User: How can a small helical binder cover a helical surface where greasy side chains lie among charged and polar ones? The target is the putative lichenan-specific phosphotransferase enzyme IIA component of Aerococcus christensenii.

Target sequence: MEEELLSTIMTIIMKSGQAKDACYRALQAAKKGEETATLLQEATDFMNEAHQAQTTLMSQEASGVEFKLSLLVVHAQDHLMTTLTYMDLVKELIALYEQGQIKRD

Starting binder: DLKKFIKVMKEVEKKFEKAASKIRHVAANDGSKGDVIEELEELREDVKEFIKEKVKENEQIEEMMIDDIDEDIDELLEVLDN

Here is the predicted structure of the unmutated complex.
């Protein structure tokens, strides 16, 4: 796998992971009755970076650079999708905490 | 084929969207934290069964996807339980 493709794939994984971590921390903050907006904005910013890296990956693939489907590529795409869905679930849980529907700490 | 994998992932996304909608309505149905936990566990099992059916020809990818779902759901449940 070319260094350029590998770097792009690893950026997707890293930024998706950072977005998920910020989102998880936002959920913890909601449980404690603490502010969540900054952490959710960080998660969104990391996710935008992951999406930019995905666009770059698709462009590199379209330029005729062949690479095999590999566990790393699949892992990167899986991370991107699960982070999006994870963020959606967290936002709903945060709303439940804020509405008093589930008990805060 | 990456294209087929992406199609499977989009169906998983729809399952998560449905679960998010059910969780959003917990308050409207006088639901509790236990109801939220149950919805997350049902989502976990539904997604795992779907992945096992649709990705069974590639055990490494199947196992990776299942592990990721389990890790994500476990993290959410840990916050709710603690």
């Amino acid at each position: 796998m070319e260094e350029e493709l590998l770097s792009t794939i690893m950026t997707i994984i890293m930024k998706s992971g950072q977005a998920k971590d910020a989102c998880y921390r936002a959920l913890q903050a909601a449980k404690k009755g603490e502010e969540t907006a900054t952490l959710l904005q960080e998660a969104t910013d990391f996710m935008n970076e992951a999406h930019q890296a995905q666009t770059t990956l698709m462009s590199q693939e379209a330029s005729g650079v062949e690479f095999k489907l590999s566990l790393l590529v699949v892992h990167a795409q899986d991370h991107l999708m699960t982070t999006l869905t994870y963020m959606d679930l967290v936002k709903e849980l945060i709303a439940l905490y804020e509405q008093g529907q589930i008990k805060r700490d | 084929d990456l294209k087929k994998f992406i199609k499977v992932m989009k169906e998983v996304e729809k399952k998560f969207e449905k679960a998010a909608s059910k969780i959003r309505h917990v308050a409207a149905n006088d639901g509790s934290k236990g109801d939220v936990i149950e919805e997350l566990e049902e989502l976990r099992e539904d997604v795992k069964e779907f992945i096992k059916e649709k990705v069974k020809e590639n055990e490494q990818i199947e196992e990776m996807m299942i592990d990721d779902i389990d890790e994500d759901i476990d993290e959410l449940l840990e916050v709710l339980d603690n």

Expert: It has to bury nonpolar surface without stranding polar groups. All structures and binding outcomes here are computational predictions, not experimental measurements. Each step is compared with the reference, the best design so far.

User: What does L76N do?

Expert: The calculation strongly disfavors it. In the binder's third helix, Leu76 rests against target Tyr86, Leu89 and Leu93. Asparagine hydrogen-bonds to the Tyr86 backbone but leaves both leucines, and the binder shifts. Losing that nonpolar fit probably outweighs the new bond.

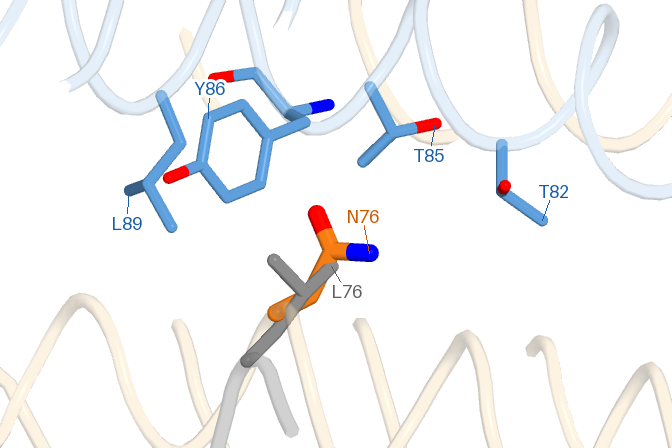
L76N near target Thr85, Tyr86 and Leu89, with the old binder overlaid on the new pose (old side chain gray, new orange, target blue). Throughout, dashed lines are the polar contacts of just the one model drawn; the text follows the consensus of the predictions, so the two can differ.

User: And F5W+V79Y?

Expert: This pair is strongly disfavored too. In the first helix, Trp5 keeps target Val74 but loses Asp78. Tyr79 reaches target Leu93 and Tyr97, giving up valine's contact with Tyr24 and its backbone hydrogen bond to Lys31. Either larger side chain could be responsible.

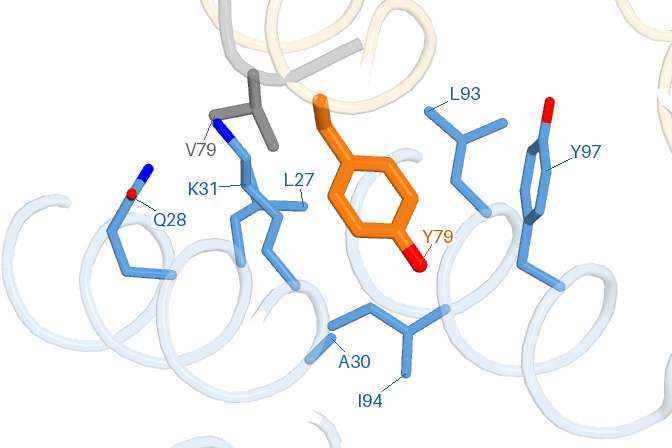
V79Y beside target Leu27, Lys31, Leu93 and Tyr97.

User: What about D1E+E75F?

Expert: It fares far worse in the calculation. Glu1 only grazes the target. Phe75 still meets target Tyr24, but cannot make glutamate's hydrogen bond to Tyr86, a plausible cost.

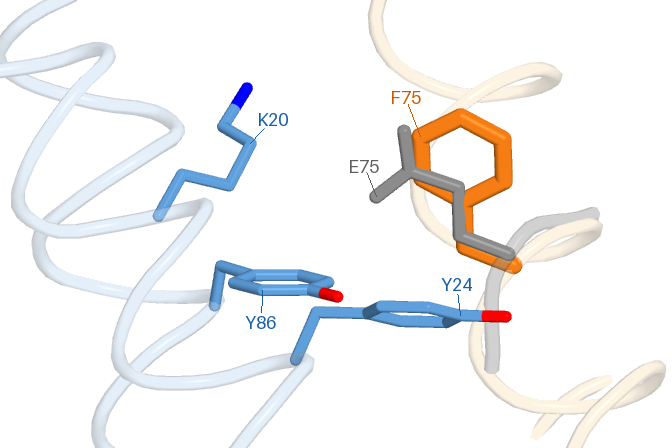
E75F with target Lys20, Tyr24 and Tyr86.

User: How does A20H+E78L+N82Q compare?

Expert: It is plainly disfavored. His20 gains a hydrogen bond to target Glu92, and Leu78 remains peripheral. At the binder's tail, Gln82 loses the backbone hydrogen bond to target Lys31. Contacts with target Leu96 and Gln101 also disappear, so the cause is unclear.

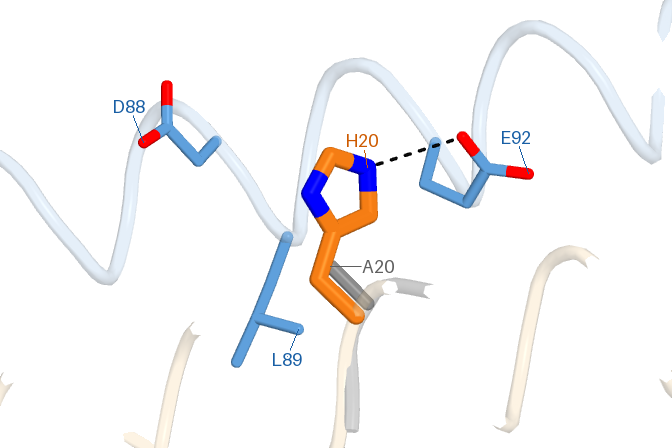
A20H near target Asp88, Leu89 and Glu92.

User: What happens with E13I+L40R+D72L?

Expert: The calculation heavily disfavors it and finds no reliable binding arrangement. In the reference, Glu13 touches target Thr85, and Asp72 forms a salt bridge with target Lys20. Replacing the second helix's Leu40 with a charge might disturb the binder's core, but none of the three is tested alone.

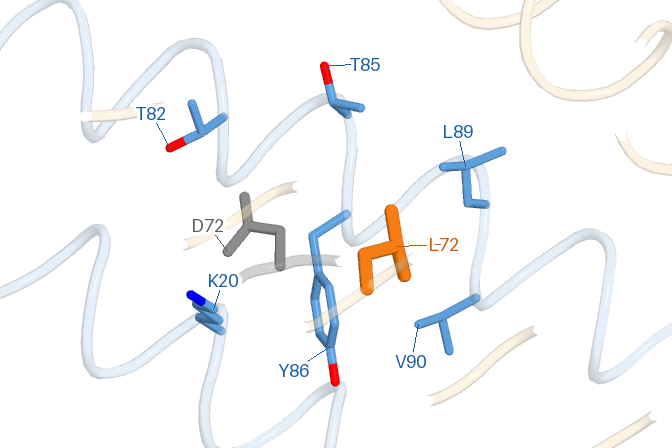
D72L among target Lys20, Thr82 and Tyr86.

User: And A19L+I23Y+E75Q?

Expert: These are strongly disfavored. Neither Leu19 nor Tyr23 holds a lasting target contact, whereas Ile23 lies against target Leu96. Gln75 preserves the hydrogen bond to target Tyr86, so that bond alone is not enough.

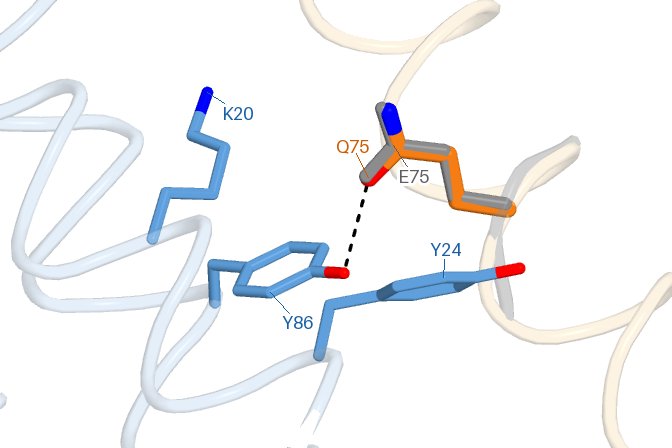
E75Q beside target Lys20, Tyr24 and Tyr86.

User: What comes of L2F+A20L+D72I?

Expert: The calculation favors it, and it becomes the reference. Phe2 reaches target Met58 and Gln77, whereas leucine meets Val73. Leu20 settles against target Asp88, Leu89 and Glu92, which alanine hardly reaches. Ile72 stays against target Tyr86, while binder Glu71 and Glu75 take over the pairing with target Lys20. Added nonpolar burial probably helps, though the credit cannot be divided.

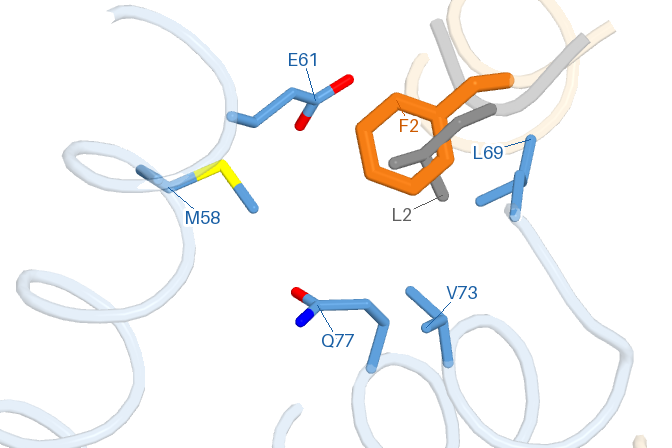
L2F with target Met58, Val73 and Gln77.

User: What about M9Q?

Expert: Glutamine is favored and carried forward. Like methionine, it lies against target Gln77 and Met81, but its amide also hydrogen-bonds to the side chain and backbone of Gln77. A polar tip on a similarly long side chain seems to suit this mixed patch.

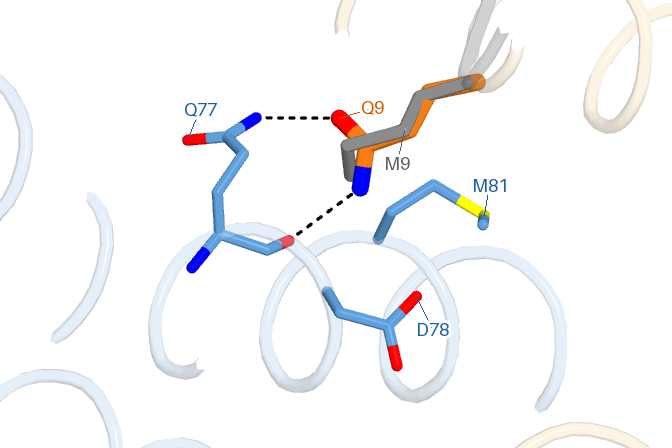
M9Q near target Gln77, Asp78 and Met81.

User: Does Q60D matter?

Expert: The calculation is essentially indifferent, so the reference stays. Neither side chain keeps a persistent target contact at this third-helix position.

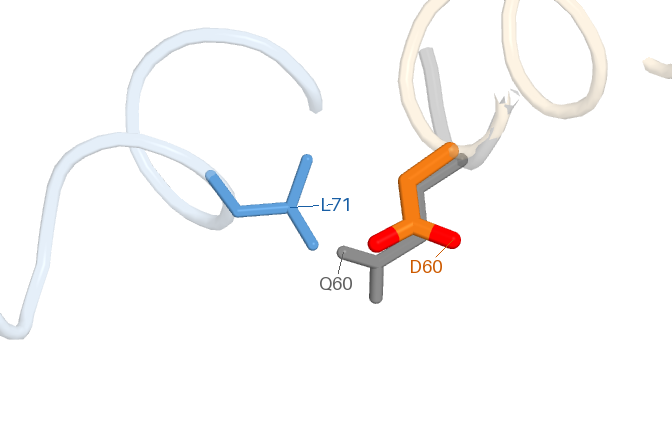
Q60D and target Leu71.

User: How about F5I+E13Q+L76Y?

Expert: The combination is strongly disfavored. Ile5 retains target Val74 but loses Gln77 and Asp78, while Gln13 still touches target Met81. Tyr76 hydrogen-bonds to target Thr85 and the Tyr86 backbone but leaves Leu93, and the binder shifts. This resembles L76N, although Ile5 may contribute.

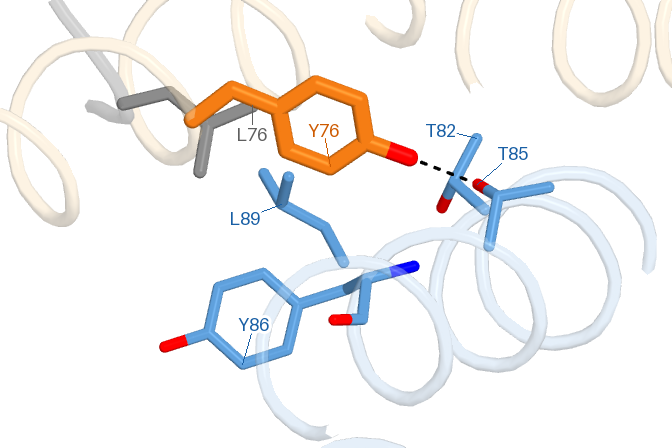
L76Y near target Thr85, Tyr86 and Leu89, with the old binder overlaid on the new pose.

User: And D68S+L80A?

Expert: The pair is heavily disfavored, with no dependable placement on the target. In the reference, Asp68 sits against target Thr82 and Asp78, despite the latter's like charge, and Leu80 covers target Leu93. Shortening both may remove more support than any relief of repulsion repays.

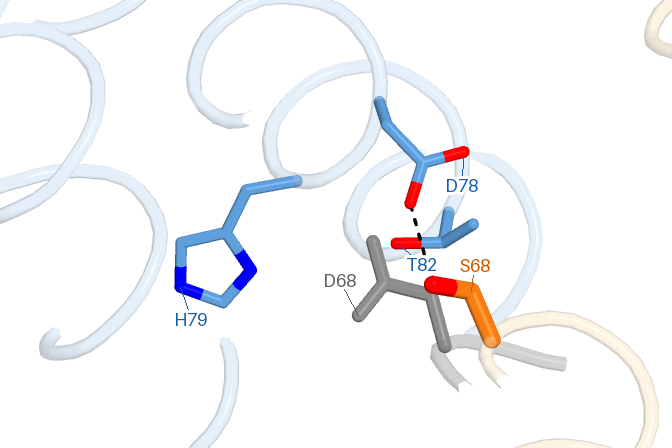
D68S beside target Asp78, His79 and Thr82.

User: What does F2I+L76Q give?

Expert: The calculation disfavors it by a wide margin. Ile2 only brushes target Val73, which Phe2 contacts in the current reference. Gln76 keeps leucine's neighbors, target Tyr86, Leu89 and Leu93, but burying an amide there is probably costly. Either substitution could account for the drop.

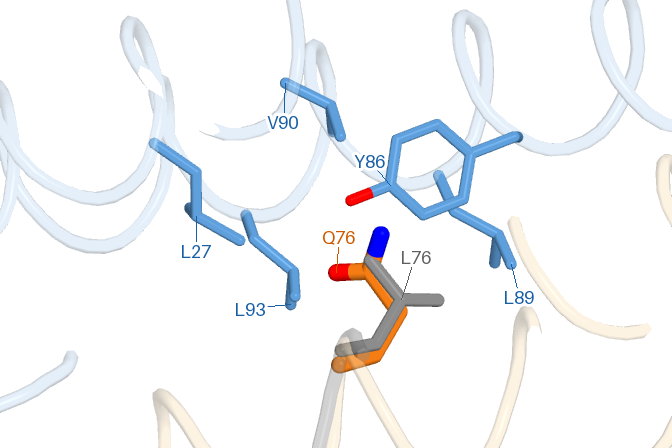
L76Q among target Tyr86, Leu89 and Leu93.

User: What about Q9F+R24L+I69L?

Expert: It is strongly disfavored. Phe9 touches target Gln77, Asp78 and Met81 without glutamine's hydrogen bonds. Leu24 stays beside target Glu92 but forfeits arginine's salt bridge, and Leu69 loses a faint contact with target Thr82. The missing polar pairings are a likely cause.

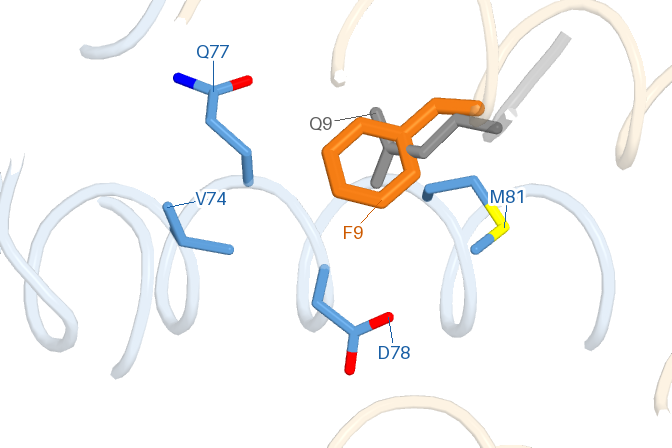
Q9F with target Gln77, Asp78 and Met81.

User: And K33N?

Expert: The calculation shows no real preference, and lysine stays. In the second helix, Asn33 trades contact with target Ile102 for contact and a backbone hydrogen bond with Lys103, apparently an even exchange.

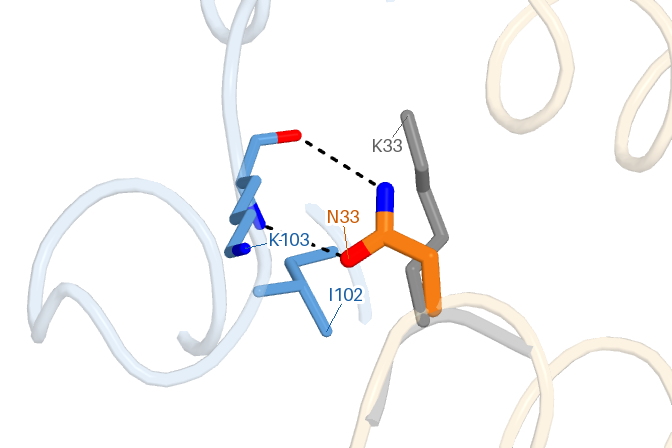
K33N near target Ile102 and Lys103.

User: How does A27G+M64I fare?

Expert: It is favored and becomes the reference. Ile64 keeps target Val74, His75 and Asp78 and adds Leu71, extending the nonpolar contact. In the loop, Gly27 releases target Leu96 and most of its contact with Gln101, which binder Ala28 and Ser32 now engage. Binder Gln9 also hydrogen-bonds to target Asp78. Either substitution may supply the gain.

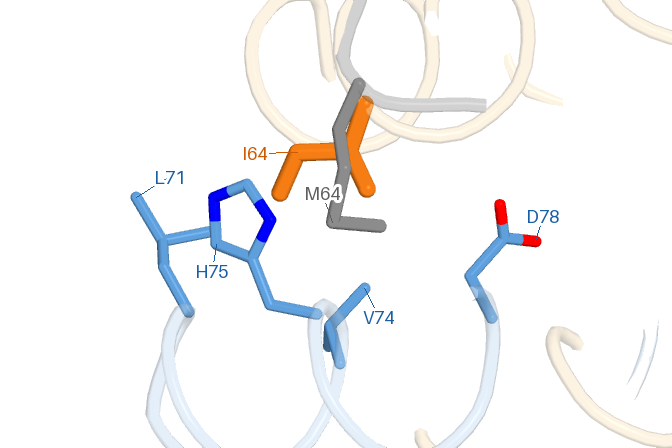
M64I beside target Leu71, Val74, His75 and Asp78.

User: What about E13Y?

Expert: It comes out about neutral and is not kept. Tyr13 retains target Met81 and adds a hydrogen bond to Asp88. The contacts do not explain why this brings no gain.

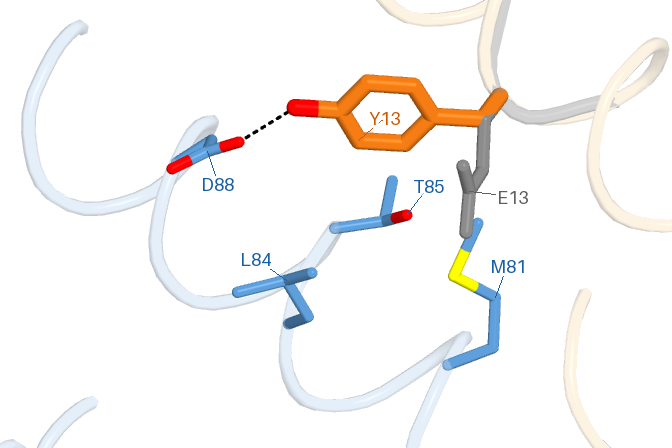
E13Y near target Met81, Thr85 and Asp88.

User: Which design is best overall, and what does this target want?

Expert: The best carries L2F+M9Q+A20L+A27G+M64I+D72I. The calculation strongly favors it over the start and models its interface confidently.

Final binder: DFKKFIKVQKEVEKKFEKALSKIRHVGANDGSKGDVIEELEELREDVKEFIKEKVKENEQIEEIMIDDIDEIIDELLEVLDN

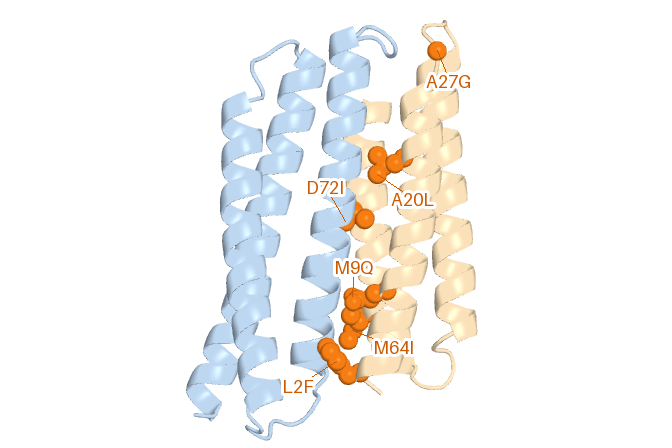
The final complex, with the target pale blue, the binder pale orange and side chains that differ from the start as orange spheres.

The predictions favor nonpolar coverage from the binder's first and third helices. Leu76 against target Tyr86, Leu89 and Leu93 is the clearest case. Phe2, Leu20, Ile64 and Ile72 extend that coverage, though each arrives with other substitutions. Phe5, Phe16, Val79 and Leu80 also line the modelled interface.

Polar groups are favored where they have partners: binder Gln9 with target Gln77 and Asp78, binder Arg24 with target Glu92, and binder Glu75 with target Lys20 and Tyr86. Only Gln9's benefit is isolated. Binder positions 13, 33 and 60 tolerate the single substitutions tried.

The predictions argue against polar groups at binder position 76 and, more tentatively, against replacing Phe5, enlarging Val79, trimming Asp68 and Leu80 together, or swapping paired polar side chains for greasy ones without a replacement partner.